Designing a minibinder against a TusA family sulfurtransferase

The target is a sulfurtransferase TusA family protein from an Anaerolineae bacterium.

Target sequence: MANIEITFEKIWETDTWYDAGDKGCAEGPIQEIAAIMRELGPGQTLEIHATDPTVRIDLPAWARLTGHEVVEEREHHYLLRRGDF

Starting binder sequence: SRLIREARENMERIIRLLRRGPDSRRVQREIVRLLREIVDSLERLVARGNEKARPALELLGSRANEADKDIEAAVRSLAGVADGVRDFLQDLN

Here is the predicted structure of the unmutated complex.
């Protein structure tokens, strides 16, 4: 079983997490987030930590485009909910 | 709609180019040319009141703007959202 240690301090209780660190969108965080969302069940939640400003712009647009939801954004944290489809 | 059909066709062309390997500057320039055509189509859709197209416009528009500064980064960034945009465009009406 893989040992994956959390690399940031979470602020919500969520089903899973992803740390993009300081990666900008050219470094693949949206593709990784999409892969995680495909593994979640409908309505399940993901907490994302991402410090690059390109993610702040892209992630809400990507969520709307794919039928998911950015439930809350606080500082460098994003709470995503998988769509019910 | 003609605008949606054009956007779909151009997005399919982008995906084919991405799959062949977008390392050549000629290919990257062609991807960006197609990207800008899609952005134009989406801008016209939004201008006509199709607000459902706006998330695709936001994602693709930011990458078109980045291409002016760093075409390789823009193409890599586009590759990360391309499948989602293609699927979205298939369902847009």
């Amino acid at each position: 079983m893989a040992n994956i240690e959390i690399t940031f301090e979470k602020i919500w209780e969520t089903d899973t997490w992803y740390d993009a660190g300081d990666k900008g969108c050219a470094e693949g965080p949206i593709q990784e987030i999409a892969a995680i969302m495909r593994e979640l069940g409908p309505g399940q939640t993901l907490e994302i930590h991402a410090t690059d400003p390109t993610v702040r712009i892209d992630l809400p647009a990507w969520a709307r485009l794919t039928g998911h939801e950015v439930v809350e954004e606080r500082e460098h944290h994003y709470l995503l909910r998988r769509g019910d489809f | 709609s003609r605008l949606i059909r054009e956007a779909r066709e151009n997005m399919e062309r982008i995906i084919r180019l991405l799959r062949r390997g977008p390392d050549s500057r000629r290919v990257q320039r062609e991807i960006v040319r197609l990207l800008r055509e899609i952005v134009d189509s989406l801008e016209r859709l939004v201008a006509r009141g199709n607000e459902k197209a706006r998330p695709a416009l936001e994602l693709l528009g930011s990458r078109a703007n980045e291409a002016d500064k760093d075409i390789e980064a823009a193409v890599r960034s586009l590759a990360g959202v391309a499948d989602g945009v293609r699927d979205f465009l298939q369902d847009l009406n």

All structures and effects on binding described here are computed, not measured.

Does Lys69Ala, at a site in the binder's third helix with no lasting target contact, improve the predicted fit? No, modelled binding is about the same. Alanine makes no lasting contact either, which probably explains the indifference. The starting design remains the best design so far.

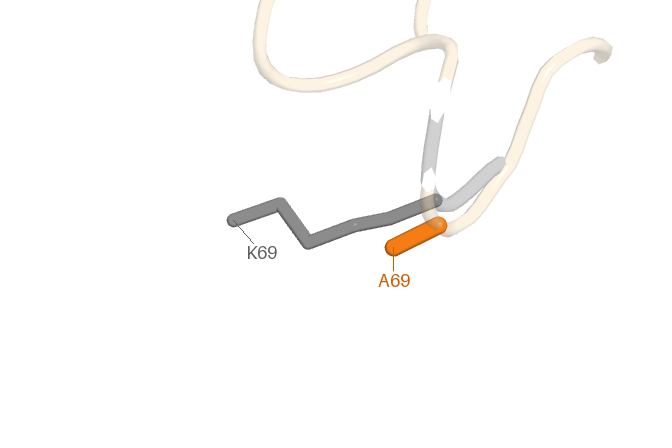
Lys69Ala, with no target residue near enough to draw; in the close-ups, old side chains are gray, new ones orange and target residues blue. Here and below, any dashes link polar atoms that lie close in one sampled model; the text goes by what most predictions agree on, which may be fewer bonds.

The binder's Glu58, also in the third helix, forms a salt bridge with the target's Arg64. Does Glu58Phe help or harm predicted binding? It harms it badly, and the variant cannot be placed reliably on the target. A neutral ring cannot pair with arginine's positive charge as glutamate does, a likely cause. Glutamate stays.

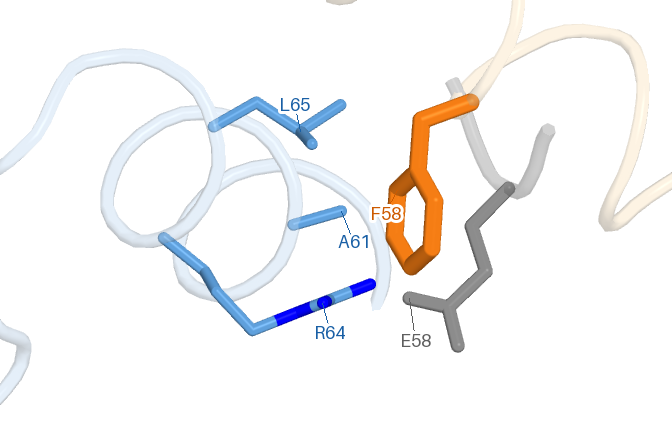
Glu58Phe with the target's Ala61, Arg64 and Leu65.

In the fourth helix, the binder's Ser77 rests against the target's Ala26. Is the Ser77Ile variant expected to bind more tightly than the best design so far? No, predicted binding is weaker, and no dependable arrangement of the complex emerges. A larger, branched side chain may not fit where serine does. The change is dropped.

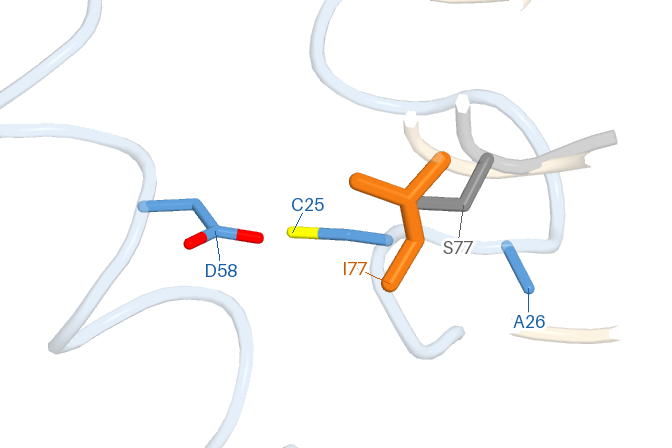
Ser77Ile with the target's Cys25, Ala26 and Asp58.

What is the impact of Ala73Lys, one turn earlier, where the binder's alanine only grazes the target's Ala26? Positive, by the prediction. Lysine lies properly against that residue, probably because its longer chain spans a gap that a methyl group cannot. This variant becomes the best design so far.

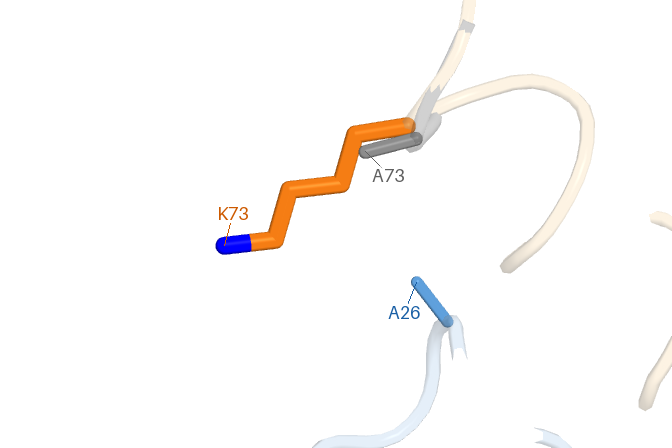
Ala73Lys with the target's Ala26.

Further along the fourth helix, the binder's Phe88 leans on the target's Leu65. Is Phe88His enhancing, neutral or detrimental for computed affinity? Strongly detrimental, leaving the binder's position uncertain. Histidine's ring is smaller and more polar, and presumably a poorer partner for leucine. Phenylalanine stays.

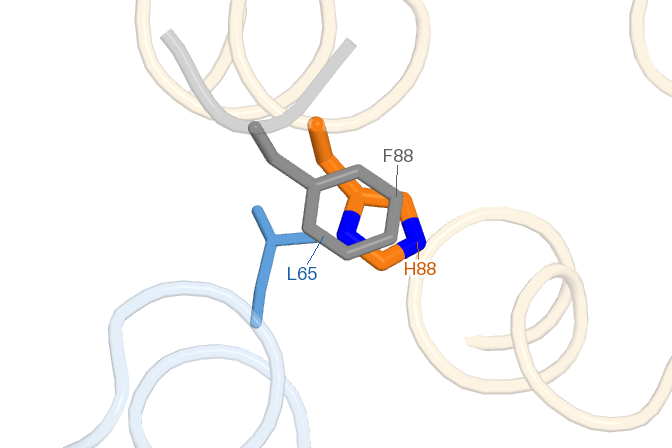
Phe88His with the target's Leu65.

The binder's Leu59, in the third helix, nestles among the target's Asp58, Ala61, Trp62 and Leu65. Which is predicted to bind more tightly, the Leu59Phe variant or the best design so far? The best design so far, by a wide margin. The variant yields no trustworthy model of the complex. Both residues are hydrophobic, so the trouble is probably fitting a broad, rigid ring into an enclosed site.

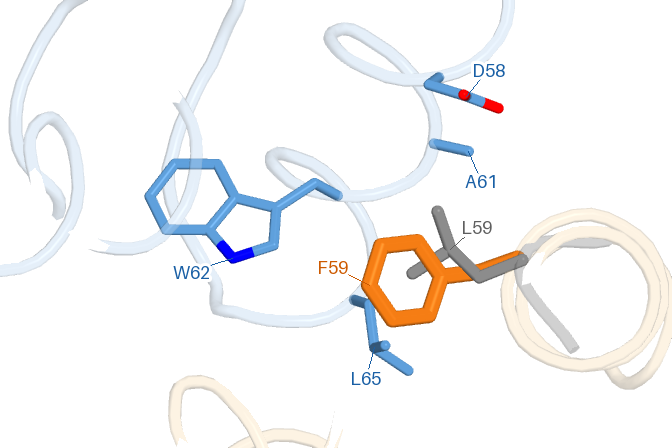
Leu59Phe with the target's Asp58, Ala61, Trp62 and Leu65.

Does Ser77Val, replacing the binder's serine beside the target's Ala26, improve modelled complementarity? No, predicted binding worsens sharply, with no reliable placement. Valine and isoleucine both lack serine's hydroxyl and branch close to the backbone, and either feature may be to blame. Why the smaller valine fares worse is unclear. Serine stays.

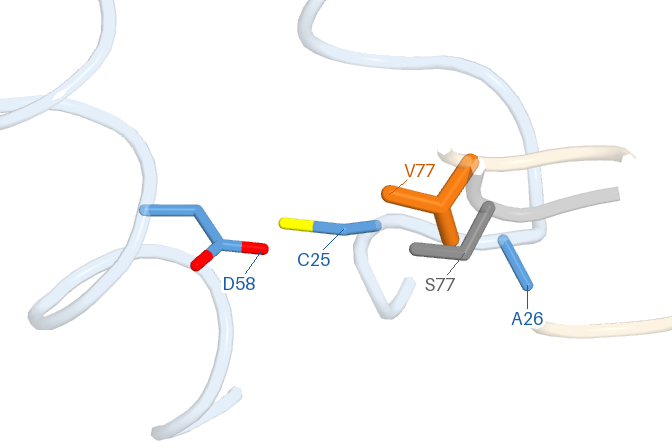
Ser77Val with the target's Cys25, Ala26 and Asp58.

The binder's Ala79, in the middle of the fourth helix, just brushes the target's Gln31. Does Ala79Pro help or harm? It does great harm to predicted binding. Proline makes no lasting target contact, and the binder's Arg76 leaves the target's Ala26. New contacts from the binder's Pro55 and Ser62, to the target's Ala61 and Asp58 respectively, do not compensate. Proline lacks the backbone hydrogen that a helix needs and probably distorts this one, and the change is discarded.

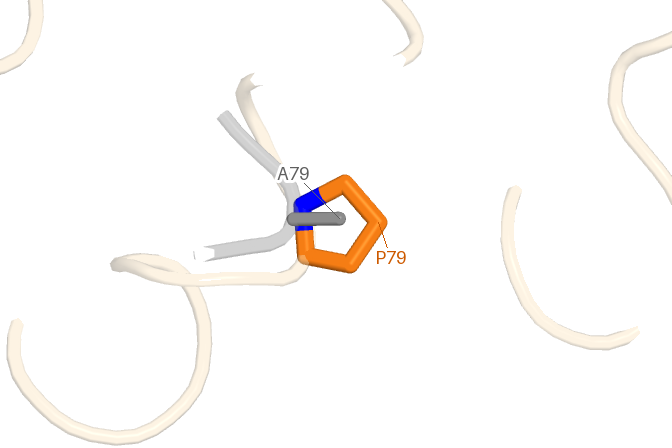
Ala79Pro, with no target residue near enough to draw.

In the same helix, the binder's Gly80 skims the target's Ile30 and Gln31, and its Gly84 skims the target's Leu65. Is a variant with Gly80Tyr and Gly84Asp expected to bind more tightly than the best design so far? Yes, it is. Tyrosine spreads across the target's Ala26, Glu27, Gly28 and Gln31, while aspartate hydrogen-bonds to the target's Trp62 and meets its Thr66. The binder's Ser62 gains a hydrogen bond to the target's Asp58, though the binder's Arg76 and Val81 lose touch with the target's Ala26 and Ile30. The new side chains plausibly fill space that glycine left empty, but their shares cannot be separated. Both are carried forward.

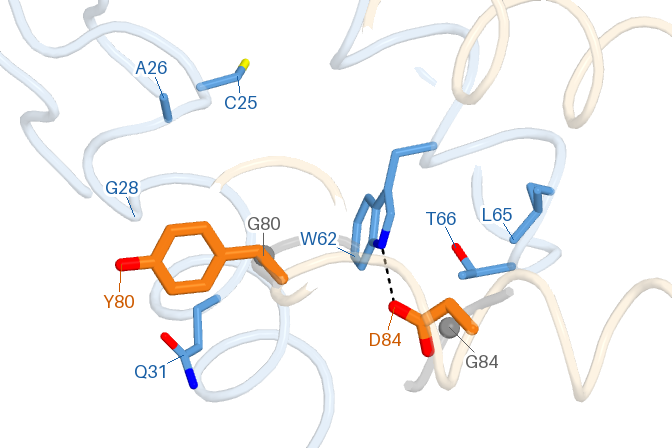
Gly80Tyr and Gly84Asp with target residues including Ala26, Gly28, Gln31, Trp62 and Thr66.

How does Val85Ala affect binding, given that the binder's valine makes only glancing contact with the target's Leu65? Very negatively, in the prediction. Alanine keeps that faint contact, while the binder's Leu59 loses the target's Asp58. These shifts hardly explain so large an effect; valine may help hold the binder's own helices in place. It is retained.

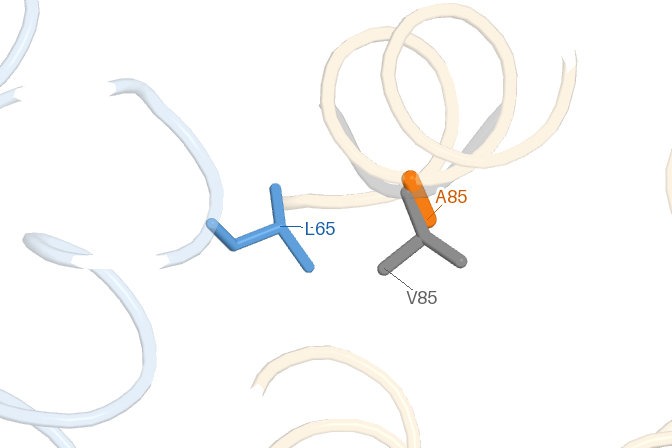
Val85Ala with the target's Leu65.

Is Phe88Leu, replacing the binder's ring against the target's Leu65, enhancing, neutral or detrimental? Severely detrimental to predicted affinity, with no convincing bound arrangement. Since histidine also fared poorly, neither a ring nor hydrophobicity alone seems sufficient, and the site probably needs phenylalanine's large nonpolar face. The change is dropped.

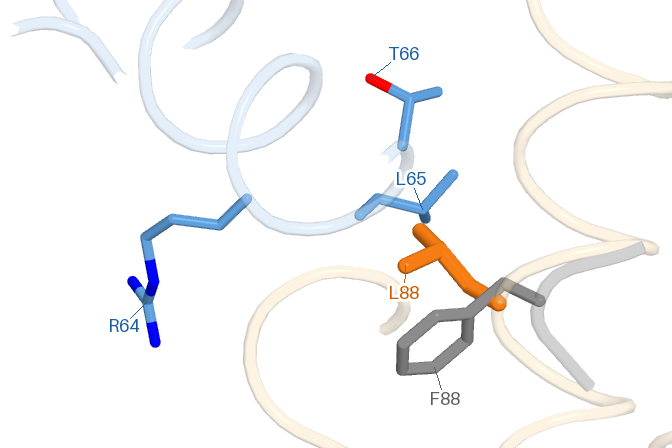
Phe88Leu, laid onto the earlier design's pose, with the target's Arg64, Leu65 and Thr66.

The binder's Arg63, in the third helix, forms a salt bridge with the target's Asp58. Which is predicted to bind more tightly, the Arg63Ile variant or the best design so far? The variant, by far. Isoleucine hardly reaches the aspartate, and the binder's Leu59 loses the target's Leu65. However, the binder's Arg76 returns to the target's Ala26, and the binder's Ser77 hydrogen-bonds to that alanine's backbone. Removing the long arginine may let the fourth helix settle better, outweighing the lost salt bridge. This becomes the best design so far.

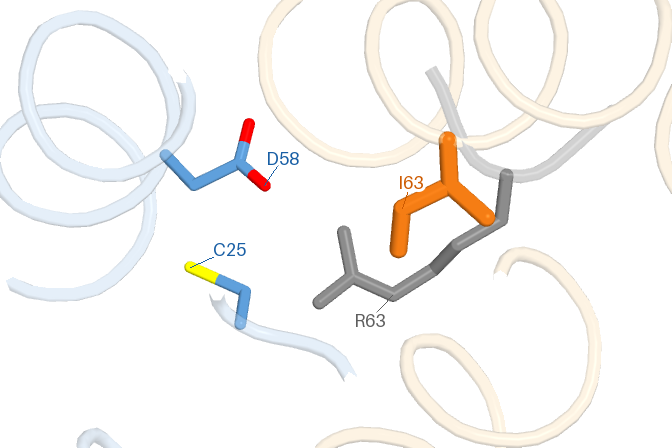
Arg63Ile with the target's Cys25 and Asp58.

The binder's Asp84 hydrogen-bonds to the target's Trp62 and touches its Thr66, while the binder's Phe88 meets the target's Leu65. Do Asp84Gly and Phe88Leu together improve the modelled fit? No, predicted binding is much worse, and the complex cannot be modelled with confidence. Phe88Leu was already very damaging alone, so this says little about the aspartate's own worth. Neither change is kept.

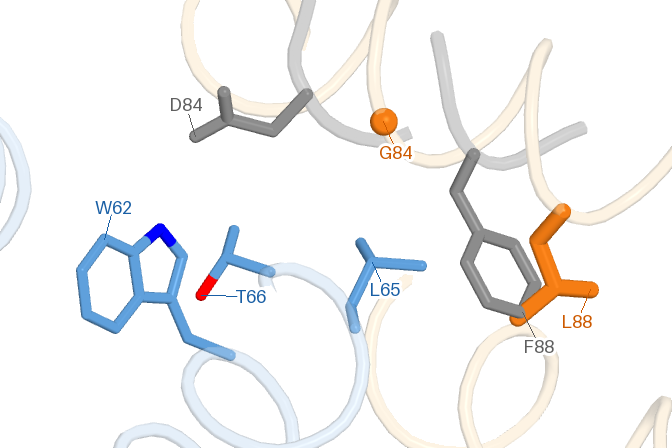
Asp84Gly and Phe88Leu with the target's Trp62, Leu65 and Thr66.

Does Glu66Arg, at a third-helix site where the binder has no lasting target contact, help or harm? It helps predicted binding. Arginine lies against the target's Thr54 and forms a salt bridge with its Asp58. The binder's Arg76 also gains a hydrogen bond to the backbone of the target's Ala26, and the binder's Ser77 and Val81 reach the target's Cys25 and Trp62, respectively. A positive charge probably suits the nearby aspartate better than a negative one, and position 66 seems a better place to supply it than 63. The change is carried forward.

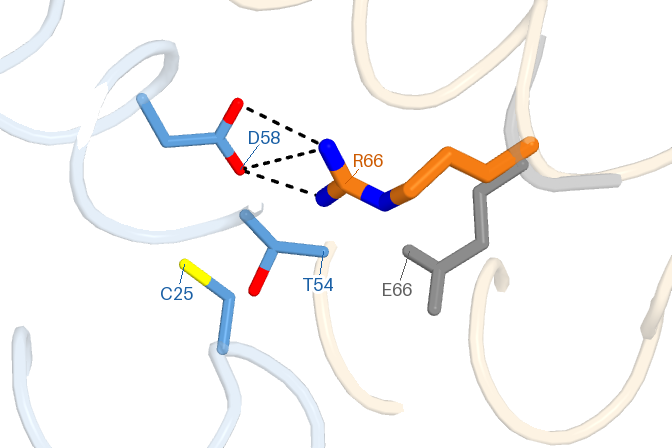
Glu66Arg with the target's Cys25, Thr54 and Asp58.

The binder's Leu59 now sits against the target's Asp58 and Trp62. Is the Leu59Gly variant expected to bind more tightly than the best design so far? No, far more weakly, and its placement is unreliable. Glycine presumably leaves a hollow and loosens the helix. Together with the phenylalanine result, this suggests a site particular about size and shape. Leucine stays.

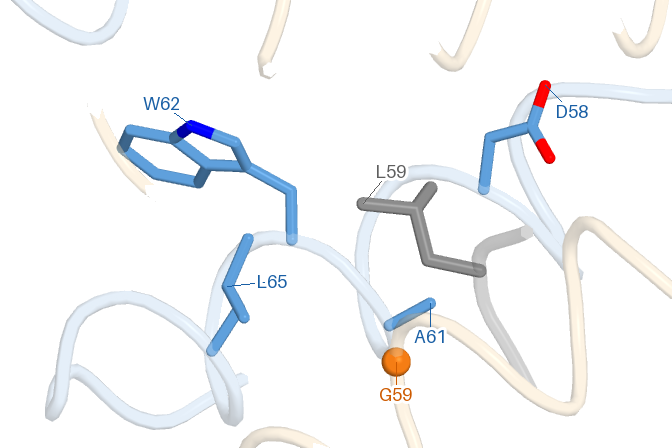
Leu59Gly with the target's Asp58, Ala61, Trp62 and Leu65.

What is the impact of Arg66Tyr, replacing the binder residue that touches the target's Thr54 and pairs with its Asp58? Negative, according to the prediction. Tyrosine still meets the threonine but offers the aspartate only a hydrogen bond, and the three fourth-helix contacts that arrived with arginine disappear. As with glutamate, the lack of a positive charge is a likely reason. Arginine stays.

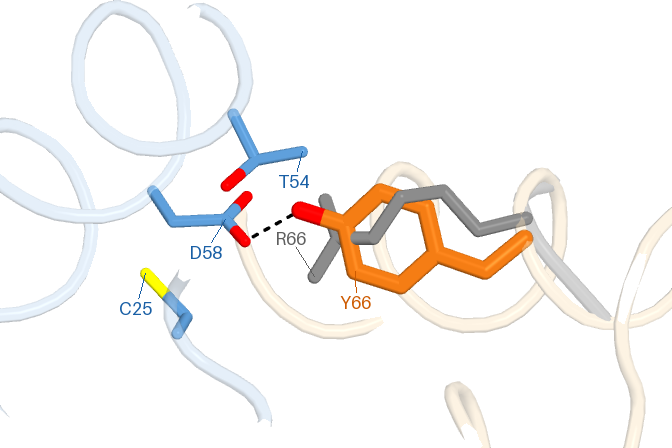
Arg66Tyr with the target's Cys25, Thr54 and Asp58.

The binder's Leu59 touches the target's Asp58 and Trp62, and the binder's Ser62 hydrogen-bonds to that same aspartate. Are Leu59Met and Ser62Arg together enhancing, neutral or detrimental? Highly detrimental to computed affinity. Methionine contacts the target's Ala61 and Trp62, while arginine meets its Ile57 and forms a salt bridge with its Asp58. Meanwhile the binder's Arg66, Arg76 and Ser77 lose their packing against the target's Thr54, Ala26 and Cys25, respectively. The longer side chains may push their neighbors out of position, though neither can be blamed alone. Both are discarded.

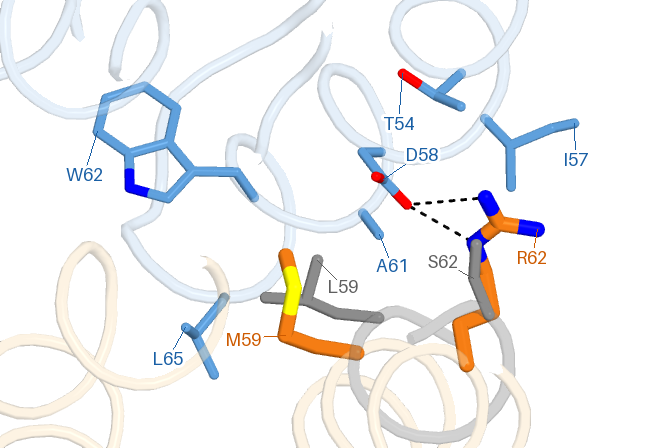
Leu59Met and Ser62Arg with target residues including Ile57, Asp58, Ala61 and Trp62.

The binder's Lys73 and Arg76 both lie against the target's Ala26, and the arginine also hydrogen-bonds to its backbone. Which is predicted to bind more tightly, a variant with Lys73Glu and Arg76Asn or the best design so far? Neither; they look equivalent. Both new residues still touch the alanine, the hydrogen bond is lost, and the binder's Ser62 gains contact with the target's Ile57. Covering this spot may matter more than charge, although the two changes could offset each other. They are not adopted.

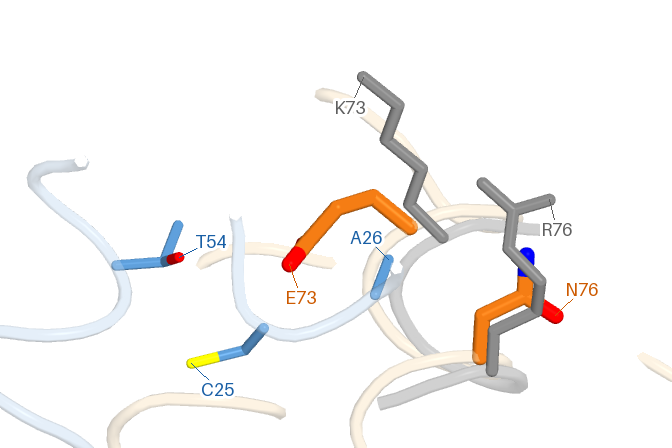
Lys73Glu and Arg76Asn with the target's Cys25, Ala26 and Thr54.

The best design overall carries Arg63Ile, Glu66Arg, Ala73Lys, Gly80Tyr and Gly84Asp. It is predicted to bind far better than the starting design, with a confidently modelled interface.

Final binder sequence: SRLIREARENMERIIRLLRRGPDSRRVQREIVRLLREIVDSLERLVARGNEKARPALELLGSIANRADKDIEKAVRSLAYVADDVRDFLQDLN

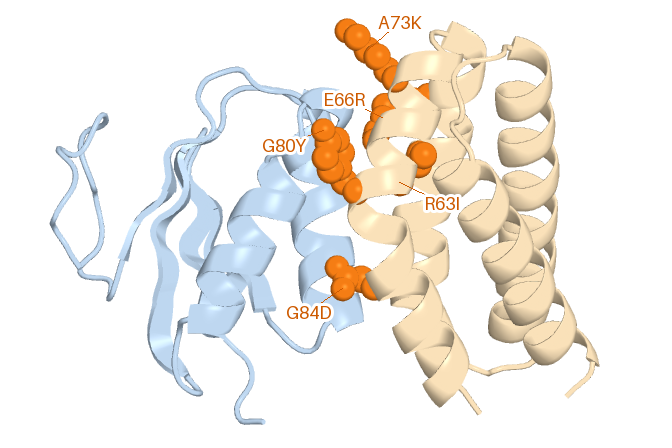
The whole final complex, with the target pale blue, the binder pale orange and side chains that differ from the start shown as orange spheres.

What does this target want from a binder? Around the target's Trp62 and Leu65, the predictions favor closely fitted nonpolar side chains: the binder's Leu59 and Phe88, accompanied by Pro55 and Val81, with Val85 kept despite its faint contact. They also favor opposite charges for the target's Arg64 and Asp58, supplied by the binder's Glu58 and Arg66. Near that aspartate, the preferred binder has a small hydrogen-bonding serine at 62 and isoleucine rather than arginine at 63.

Along the target's stretch from Cys25 to Gln31, the predictions favor serine at binder position 77 and side chains long enough to reach at 73 and 76, where charge seems less important. The binder's Tyr80 covers much of this stretch and is favored as a pair with its Asp84, which accepts a hydrogen bond from the target's Trp62.

The predictions argue against proline in the middle of the binder's fourth helix, branched hydrophobic residues at 77, a ring or glycine at 59, smaller side chains at 85 and 88, and giving up the salt bridges at 58 and 66. A salt bridge is no guarantee of better modelled binding, however; its value appears to depend on whether the surrounding contacts can form alongside it.